# Substitutions in an antibody Fv modelled against a bacterial antibiotic biosynthesis monooxygenase

The target was a bacterial antibiotic biosynthesis monooxygenase.

Target sequence: MTVLVTAEVQGQTRQGYEGMFSALSDGLKQAPGFVLHTAHPIEGGWRIIEVWQSKAEADQFFAKQVAPHLPPGIHPKRSIQELHSLLRS

Starting Fv, numbered sequentially along each chain: VH: QVQLVQSGAEVKKPGASVKVSCKASGYTFTDYTMHWVRQAPGQGLEWMGWIKIKKRKTNYAQKVQGRVTMTADTSTSTAYMDLRSLRSDDTAVYYCARGDNDGLLDVWGQGTTVTVSS VL: DIVMTQTPLSLSVTPGQPASISCKSSQSVVHNGSTDELYWYLQKPGQPPQLLIYEALFRVSGVPDRFSGSGSGTDFTLKISRVEAEDVGIYYCMQSLQDPYTFGQGTKVEIK

Backbone model:
């Protein structure tokens, strides 16, 4: 089931996000089930919004490629919702 | 560097009170929740409660409800746990732990030993 | 209260061999159908607990990759693929879905 993954990353900075994005973008593009990645700053951190073809594929990528490489003390809070519709150009 | 430093060991008699301090550094104190967890000798971990620093809200475990007060001083970035009417089964190591809004406890203080004996 | 039950309560492991610890909750610890509010801690001798795994699955940075978490809902597992001497201590699972936060009884891991 296609899912929307929202992560709020308390304590993340622009530099921290851009470093992670640079390190992960190629792997993310090739990850099974990846559809899209967006991010924007919020008060006190950053918000990530992604679409994945399944929760399992999103969790697997995060567990293997993202969580172990986050800056010390940064623990994103993720919420996952089934998508009702997805329209792309 | 995020750090929690607790006050030193205490020896108390039954019926007394103890106030343990937990000084936070390396992060914005008001953005997190402070939890207190204790561990009796040779026993597991027991959650005592939390204080949400910004909102000044507290919630306490039923076992200590009515005997505990958790407070914070934002000017010194210090949290306090005051336990009253001490009994011998309150003998434990008391930890403070920083928590996010969902209860992820990522940084713990070094612990404060409280011994209650007659 | 949500009761957290760990098995086994004690493990004696030959260095380099795997270890597996089960944690079962008396009710689901899933928040809004989305994430498991389940955490794994290691308490080394004479030290405070340290966080290893958050949300059942995710290793904290700096934790060796021989540690992995799995499971969902009510059944959770911590695995150590090759136990080393520094892994000795007591492992606890914890839920934060609802107050009071509750811990498992602990699993003591020793080297034999």
């Amino acid at each position: 089931m296609t899912v929307l993954v929202t992560a709020e990353v308390q304590g993340q900075t622009r530099q921290g996000y851009e470093g992670m994005f640079s390190a992960l973008s190629d792997g993310l593009k090739q990850a099974p089930g990846f559809v899209l990645h967006t991010a924007h700053p919020i008060e006190g951190g950053w918000r990530i919004i992604e679409v994945w073809q399944s929760k399992a594929e999103a969790d697997q990528f995060f567990a293997k490629q993202v969580a172990p490489h986050l800056p010390p003390g940064i623990h994103p809070k993720r919420s996952i919702q089934e998508l009702h519709s997805l329209l792309r150009s | 560097q995020v750090q929690l430093v607790q006050s030193g060991a205490e020896v108390k008699k039954p019926g007394a009170s103890v106030k343990v301090s937990c000084k936070a550094s390396g992060y914005t104190f008001t953005d997190y929740t402070m939890h207190w967890v204790r561990q009796a000798p040779g026993q597991g971990l027991e959650w005592m409660g939390w204080i949400k620093i910004k909102k000044r809200k507290t919630n306490y475990a039923q076992k200590v409800q009515g005997r505990v007060t958790m407070t914070a001083d934002t000017s010194t970035s210090t949290a306090y746990m005051d336990l009253r009417s001490l009994r011998s089964d309150d003998t434990a190591v008391y930890y403070c732990a920083r928590g996010d809004n969902d209860g992820l406890l990522d940084v713990w203080g070094q612990g404060t030993t409280v011994t209650v004996s007659s | 209260d949500i009761v957290m039950t760990q098995t086994p309560l004690s493990l004696s492991v030959t260095p380099g061999q795997p270890a597996s610890i089960s944690c079962k909750s008396s009710q689901s610890v899933v928040h809004n159908g989305s994430t498991d509010e389940l955490y794994w801690y290691l308490q080394k001798p004479g030290q405070p607990p340290q966080l290893l795994i958050y949300e059942a699955l995710f290793r904290v940075s700096g934790v060796p990759d021989r540690f992995s978490g799995s499971g969902s809902g009510t059944d959770f597992t911590l695995k150590i693929s090759r136990v080393e001497a520094e892994d000795v201590g007591i492992y606890y699972c914890m839920q934060s879905l609802q107050d009071p936060y509750t811990f498992g009884q602990g699993t003591k891991v020793e080297i034999k």

All structures and effects on binding described here were inferred by computation, and none was measured.

## VL S34F+T35W

The CDR-L1 variant VL S34F+T35W was strongly disfavored by the calculation relative to the starting Fv, the initial baseline. VL Ser34 had rested against target Ser79 and Ile80 and hydrogen-bonded to the Ile80 backbone, while VL Thr35 lay against target Arg78. The variant could not be placed reliably on the target. The aromatic rings may have been too bulky for such a close approach to a strand, although neither substitution was examined alone.

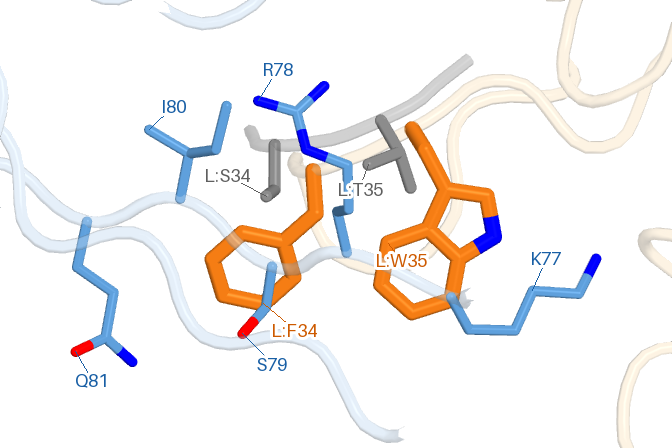
VL S34F+T35W beside target Lys77 to Gln81, with old side chains in gray, new ones in orange and target residues in blue. These views use one predicted model apiece and draw its polar contacts as dashes; the text goes by what most predictions agree on, which may be fewer bonds.

## VH L104S + VL F58V

Combining VH L104S in CDR-H3 with VL F58V in CDR-L2 produced a large predicted loss. In the baseline, VH Leu104 contacted target His75, and VL Phe58 spanned the target's helical Phe62 and Ala63 and its strand residue Arg78. No dependable binding geometry emerged for the variant. Both substitutions reduced nonpolar bulk and plausibly weakened packing, but their shares of the loss could not be separated.

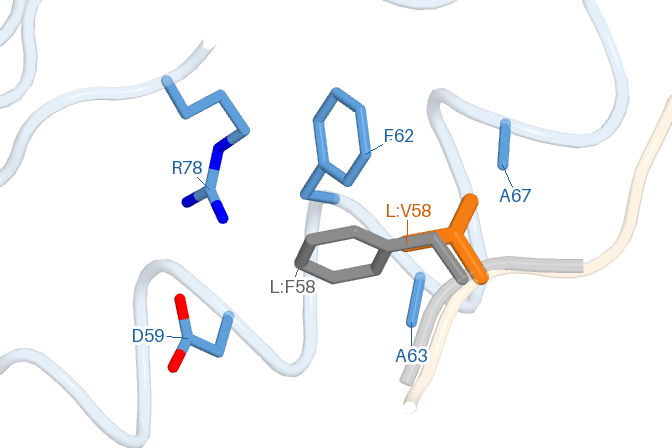
VL F58V with target Asp59, Phe62, Ala63, Ala67 and Arg78.

## VL S34D+Y54V

VL S34D+Y54V, which altered CDR-L1 and a framework position, scored far below the baseline. VL Ser34 had bonded to the backbone of target Ile80, and VL Tyr54 had leaned on target His75. The new complex was too uncertain for contacts to be assigned. Aspartate is costly to remove from water and normally cannot donate a side-chain hydrogen bond, while valine lacks the reach of tyrosine, so either could have contributed.

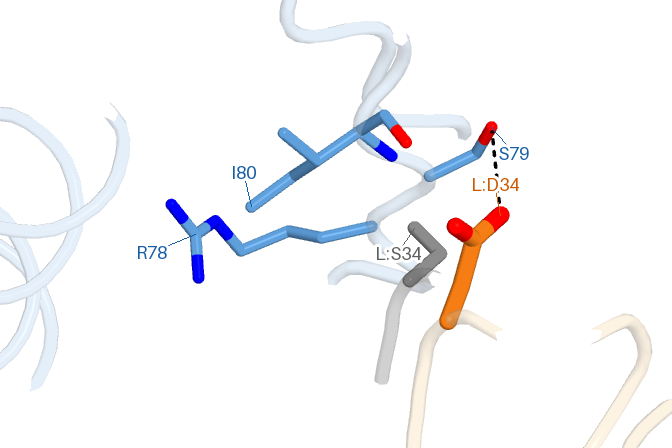
VL S34D next to target Arg78, Ser79 and Ile80.

## VH Y32T+G103D

VH Y32T+G103D, in CDR-H1 and CDR-H3 respectively, ranked higher and became the baseline. VH Tyr32 had contacted target Gln10, whereas Thr32 had no persistent partner. VH Gly103 had made no lasting contact, and Asp103 only grazed target Lys77.

Other changes appeared nearby. VH Asp100 gained a hydrogen bond to target His75, and VH Asn101 gained one to the backbone of the same residue. Packing was lost between VH Asp102 and target Lys77 and between VL Val60 and target His75. The predicted benefit may therefore have come indirectly, from CDR-H3 settling differently around the histidine, and it could not be assigned to either substitution.

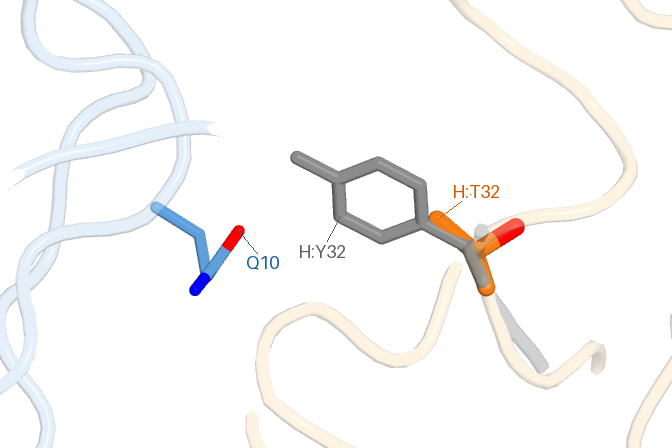
VH Y32T with target Gln10.

## VL S34N

On its own, VL S34N in CDR-L1 was predicted to destabilize the complex and was not retained. Like serine, asparagine lay against target Ile80 and hydrogen-bonded to its backbone. The main chain of VL Asn34 also formed a hydrogen bond to target Lys55. These contacts did not account for the loss.

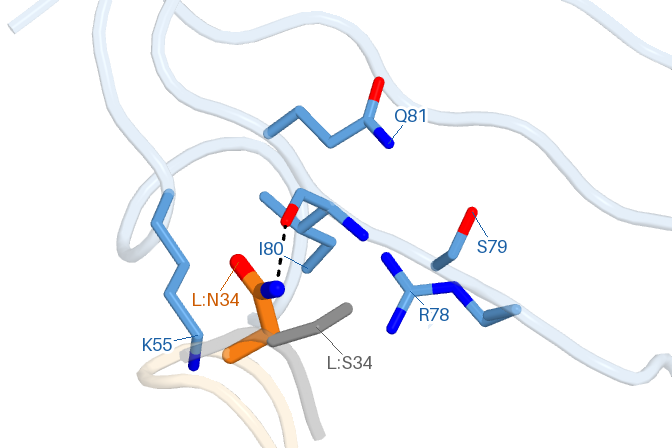
VL S34N with target Lys55 and Arg78 to Gln81.

## VL H31N

VL H31N ranked about level with the baseline, which was kept. Neither histidine nor asparagine at this CDR-L1 position engaged the target consistently, in keeping with a neutral exchange between polar side chains.

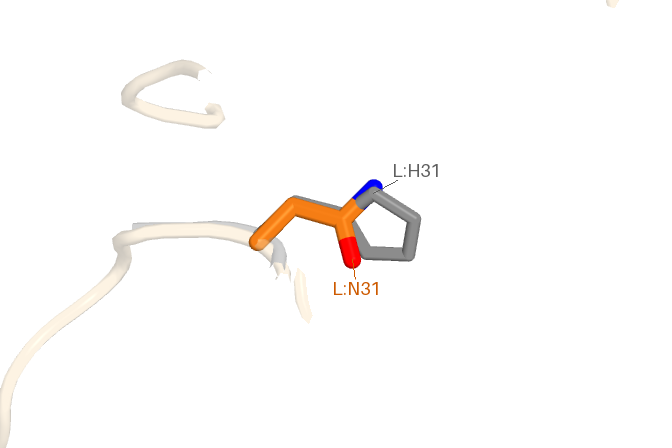
VL H31N, with no target residue near enough to be shown.

## VL E37D+V60L

The calculation disfavored VL E37D+V60L, which changed CDR-L1 and CDR-L2. VL Glu37 had formed a salt bridge with target Lys77, but Asp37 made no stable contact. Aspartate carries the same charge on a side chain one methylene shorter, so it probably fell short of the lysine. VL Leu60 sat more fully against target His75 than Val60 had, while VL Tyr54 lost its packing there. The missing salt bridge, competition for the histidine, or both could have caused the loss.

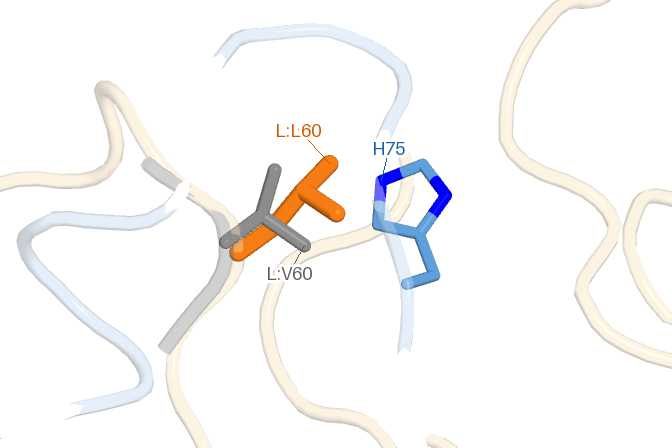
VL V60L beside target His75.

## VH D100S+L104S

The CDR-H3 variant VH D100S+L104S scored below the baseline. The hydrogen bond from VH Asp100 to target His75 gave way to a marginal contact by Ser100, and VH Ser104 did not reproduce the packing of Leu104 on that histidine. VH Asn101 also lost its bond to the His75 backbone, and VL Arg59 came away from target Pro68. Together, the smaller side chains appeared to loosen the hold of CDR-H3 on this target loop.

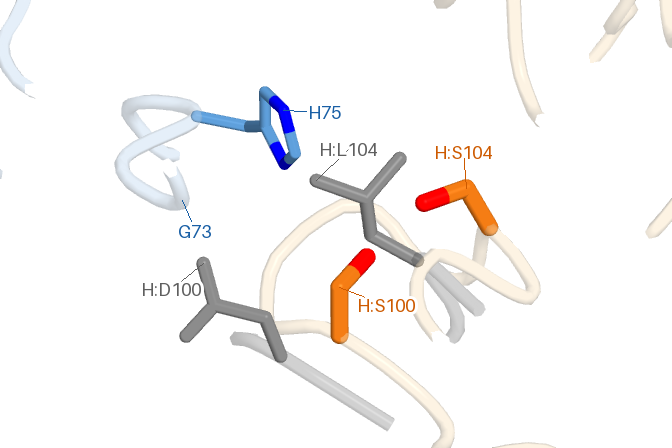
VH D100S+L104S with target Gly73 and His75.

## VL N32E

VL N32E in CDR-L1 gave no appreciable predicted change and was not carried forward. Neither the asparagine nor the glutamate kept contact with the target, which suggested that the added negative charge had no partner within reach.

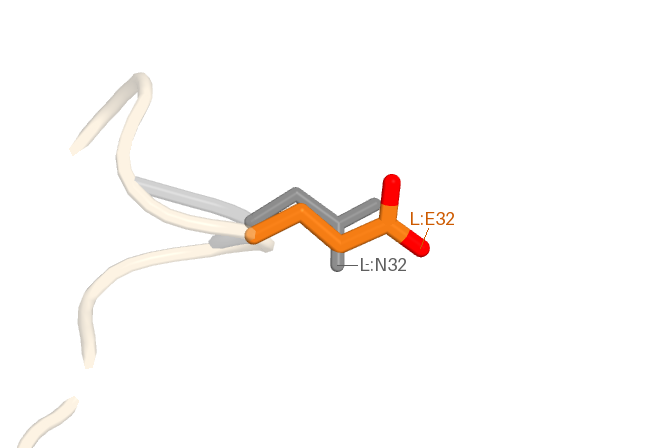
VL N32E, with no target residue close enough to appear.

## VH D103Y + VL F58I

A large predicted loss followed when VH D103Y in CDR-H3 was paired with VL F58I in CDR-L2. VH Asp103 had only brushed target Lys77, whereas VL Phe58 had been seated against target Phe62, Ala63 and Arg78. The calculation found no trustworthy arrangement for the variant. Isoleucine, like the valine tried earlier, is β-branched and may have been a poor replacement for a flat ring. A bulky tyrosine could also have disturbed CDR-H3.

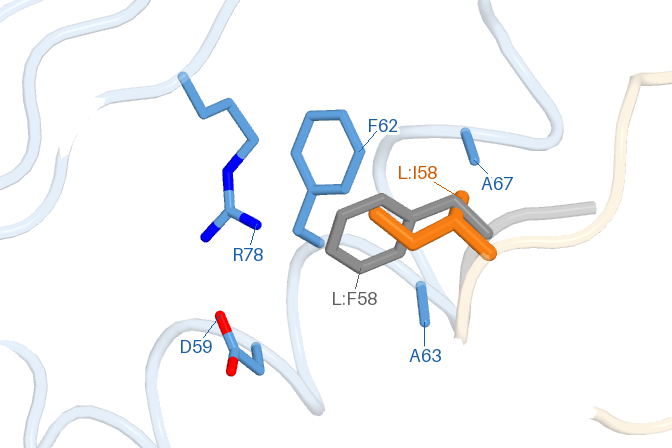
VL F58I near target Asp59, Phe62, Ala63, Ala67 and Arg78.

## VL F58L

The single CDR-L2 substitution VL F58L ranked lower than the baseline. Leucine preserved the contacts with target Phe62 and Ala63 but not the one with Arg78. VL Glu55 gained a salt bridge and a hydrogen bond to that arginine's side chain and backbone, respectively. VL Tyr54 picked up target Pro76, and VL Arg59 lost target Pro68.

The new contacts did not compensate. This variant isolated position 58 and suggested that hydrophobicity alone was insufficient there, perhaps because an aromatic face can lie against an arginine while also covering the helix.

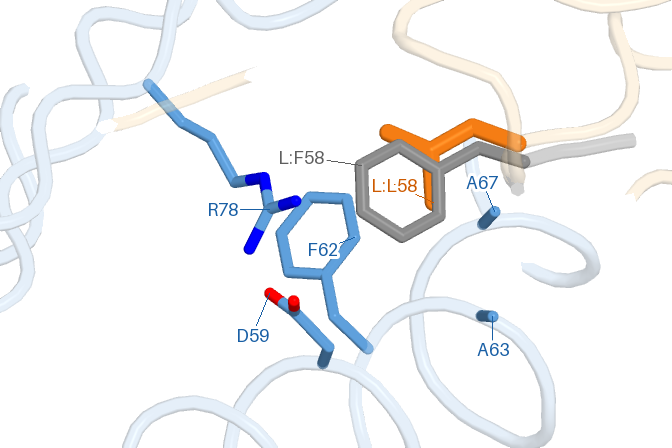
VL F58L among target Asp59, Phe62, Ala63, Ala67 and Arg78.

## VL Y54T+L57K

VL Y54T+L57K, in the framework and CDR-L2, was predicted to destabilize the complex severely. VL Thr54 retained little of the contact that Tyr54 had made with target His75. VL Lys57 lay against target Asp59, as Leu57 had, and added a salt bridge to it, but also brought its positive charge close to target Lys55.

Elsewhere, VL Glu55 gained a salt bridge with target Arg78 and VL Val60 closed on target His75, while VH Asp100 lost its hydrogen bond to His75 and VL Arg59 its contact with target Pro68. Poorer engagement of the histidine, charge repulsion, or both may have outweighed the added salt bridges.

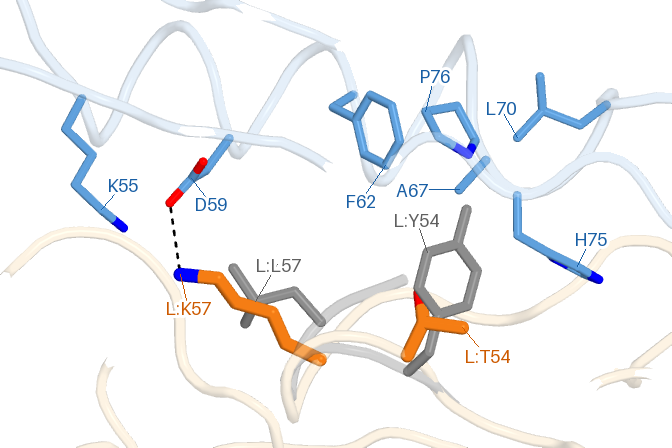
VL Y54T+L57K with target residues including Lys55, Asp59 and His75.

## VH D106T

VH D106T in CDR-H3 was favored by the calculation and joined VH Y32T+G103D in the baseline. Aspartate and threonine both lay against target His75, so the contacts gave no clear explanation. One possibility was that a neutral side chain cost less to shield from water in this acidic loop.

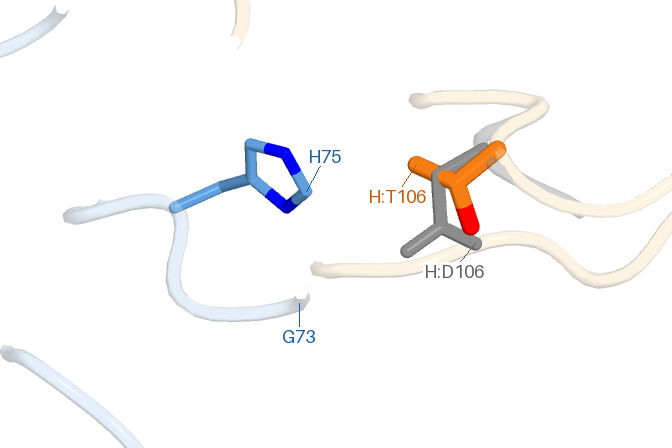
VH D106T next to target Gly73 and His75.

## VL H31N+S34N

Together, VL H31N+S34N in CDR-L1 gave a predicted gain, and both were carried forward. VL Asn31 lightly touched target Lys77, where His31 had lacked a regular partner. VL Asn34 kept the packing on target Ile80 and the hydrogen bond to its backbone. In addition, VL Gly33 formed a main-chain hydrogen bond with the Ile80 backbone, and VL Glu37 and Glu55 regained the salt bridges to target Lys77 seen in the starting Fv.

Separately, H31N had been neutral and S34N unfavorable. The pair may have aligned CDR-L1 with the target strand in a way that neither achieved alone. However, the baseline had since acquired VH D106T, so an effect of that background could not be excluded.

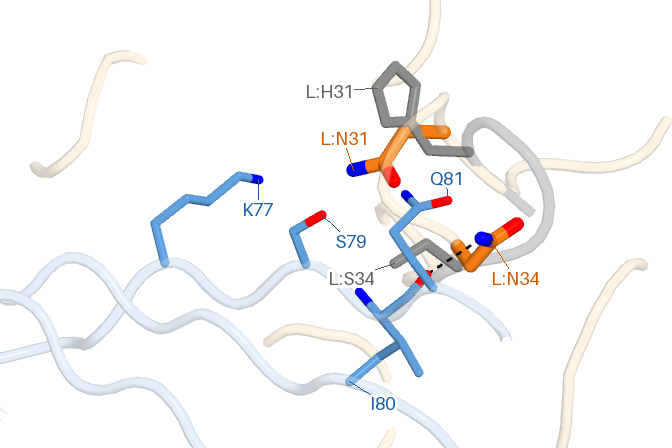
VL H31N+S34N with target Lys77, Ser79, Ile80 and Gln81.

## VH T106D + VL N32E

The CDR-H3 reversion VH T106D, combined with VL N32E in CDR-L1, scored about the same as the baseline and was not adopted. VH Thr106 was by now only in glancing contact with target His75, and Asp106 restored closer packing. VL residue 32 skimmed target Gln81 in either form.

VH Asp100 recovered its hydrogen bond to target His75 and VL Arg59 its contact with target Pro68, while VL Ser61 lost its bond to the Pro68 backbone. These changes may have offset one another, and the earlier advantage of threonine may have depended on the surrounding sequence.

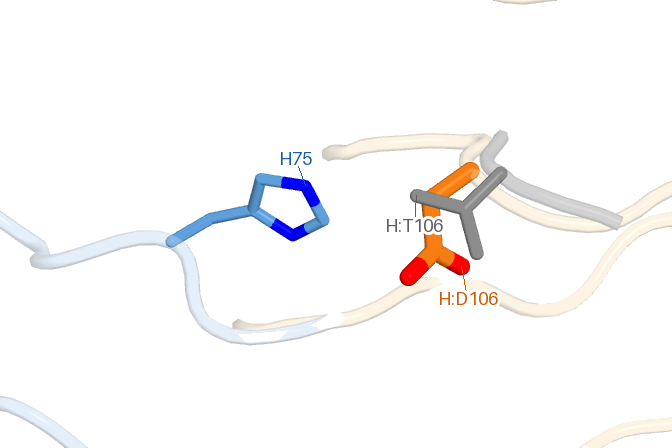
VH T106D beside target His75.

## VL S61I

VL S61I in CDR-L2 resulted in a predicted loss. In the baseline, VL Ser61 hydrogen-bonded to the backbone of target Ala67, Pro68 and Leu70, where a helix gave way to a loop. Isoleucine replaced these bonds with packing against target Pro68 and Pro72, and the salt bridge between VL Glu55 and target Lys77 disappeared. A small hydroxyl group probably suited the exposed backbone at the helix end better than a larger nonpolar side chain did.

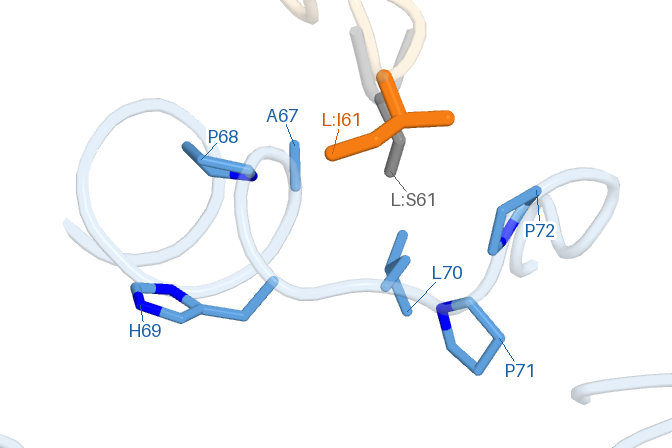
VL S61I alongside target Ala67 to Pro72.

## VH Y32T+G103D+D106T with VL H31N+S34N

The best design overall carried VH Y32T+G103D+D106T and VL H31N+S34N. It ranked far higher than the starting Fv, and its interface was predicted with confidence.

Final Fv: VH: QVQLVQSGAEVKKPGASVKVSCKASGYTFTDTTMHWVRQAPGQGLEWMGWIKIKKRKTNYAQKVQGRVTMTADTSTSTAYMDLRSLRSDDTAVYYCARGDNDDLLTVWGQGTTVTVSS VL: DIVMTQTPLSLSVTPGQPASISCKSSQSVVNNGNTDELYWYLQKPGQPPQLLIYEALFRVSGVPDRFSGSGSGTDFTLKISRVEAEDVGIYYCMQSLQDPYTFGQGTKVEIK

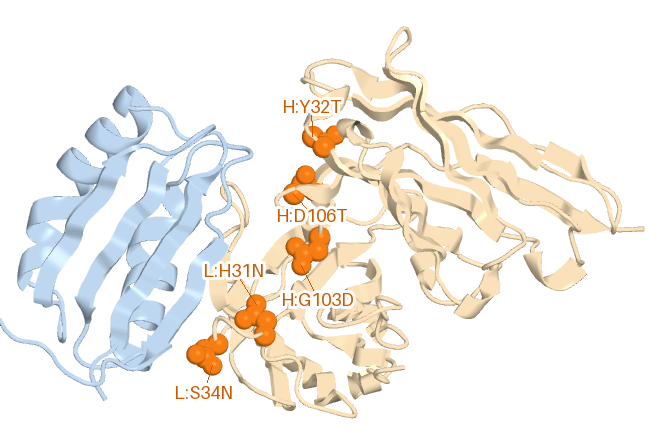
The final complex, with the target in pale blue, the Fv in pale orange and the side chains that differ from the start as orange spheres.

## What the predictions favored

VL carried most of the modelled interface. The predictions favored an aromatic ring at VL 58 against target Phe62, Ala63 and Arg78, and a small hydrogen-bonding side chain at VL 61 for the backbone of target Ala67, Pro68 and Leu70. The best design kept glutamates at VL 37 and 55 to reach target Lys77, and leucine at VL 57 against target Asp59. Along the target strand, VL Thr35 met Arg78, while VL Gly33 and Asn34 bonded to the Ile80 backbone. Asparagine at VL 34 was favored only in the presence of VL Asn31 and VH Thr106.

Target His75 drew on both chains, with packing from VL Tyr54 and VH Leu104 and a hydrogen bond to its backbone from VH Asn101. That bond appeared with VH Y32T+G103D.

The calculation disfavored aliphatic replacements for VL Phe58 and isoleucine in place of VL Ser61. Evidence from paired substitutions, which was less specific, also argued against bulky aromatics at VL 34 and 35, aspartate at VL 34 or 37, lysine at VL 57, and smaller side chains at VL 54, VH 100 or VH 104. Variants that gained salt bridges or nonpolar contacts while giving up established packing or hydrogen bonds generally ranked lower.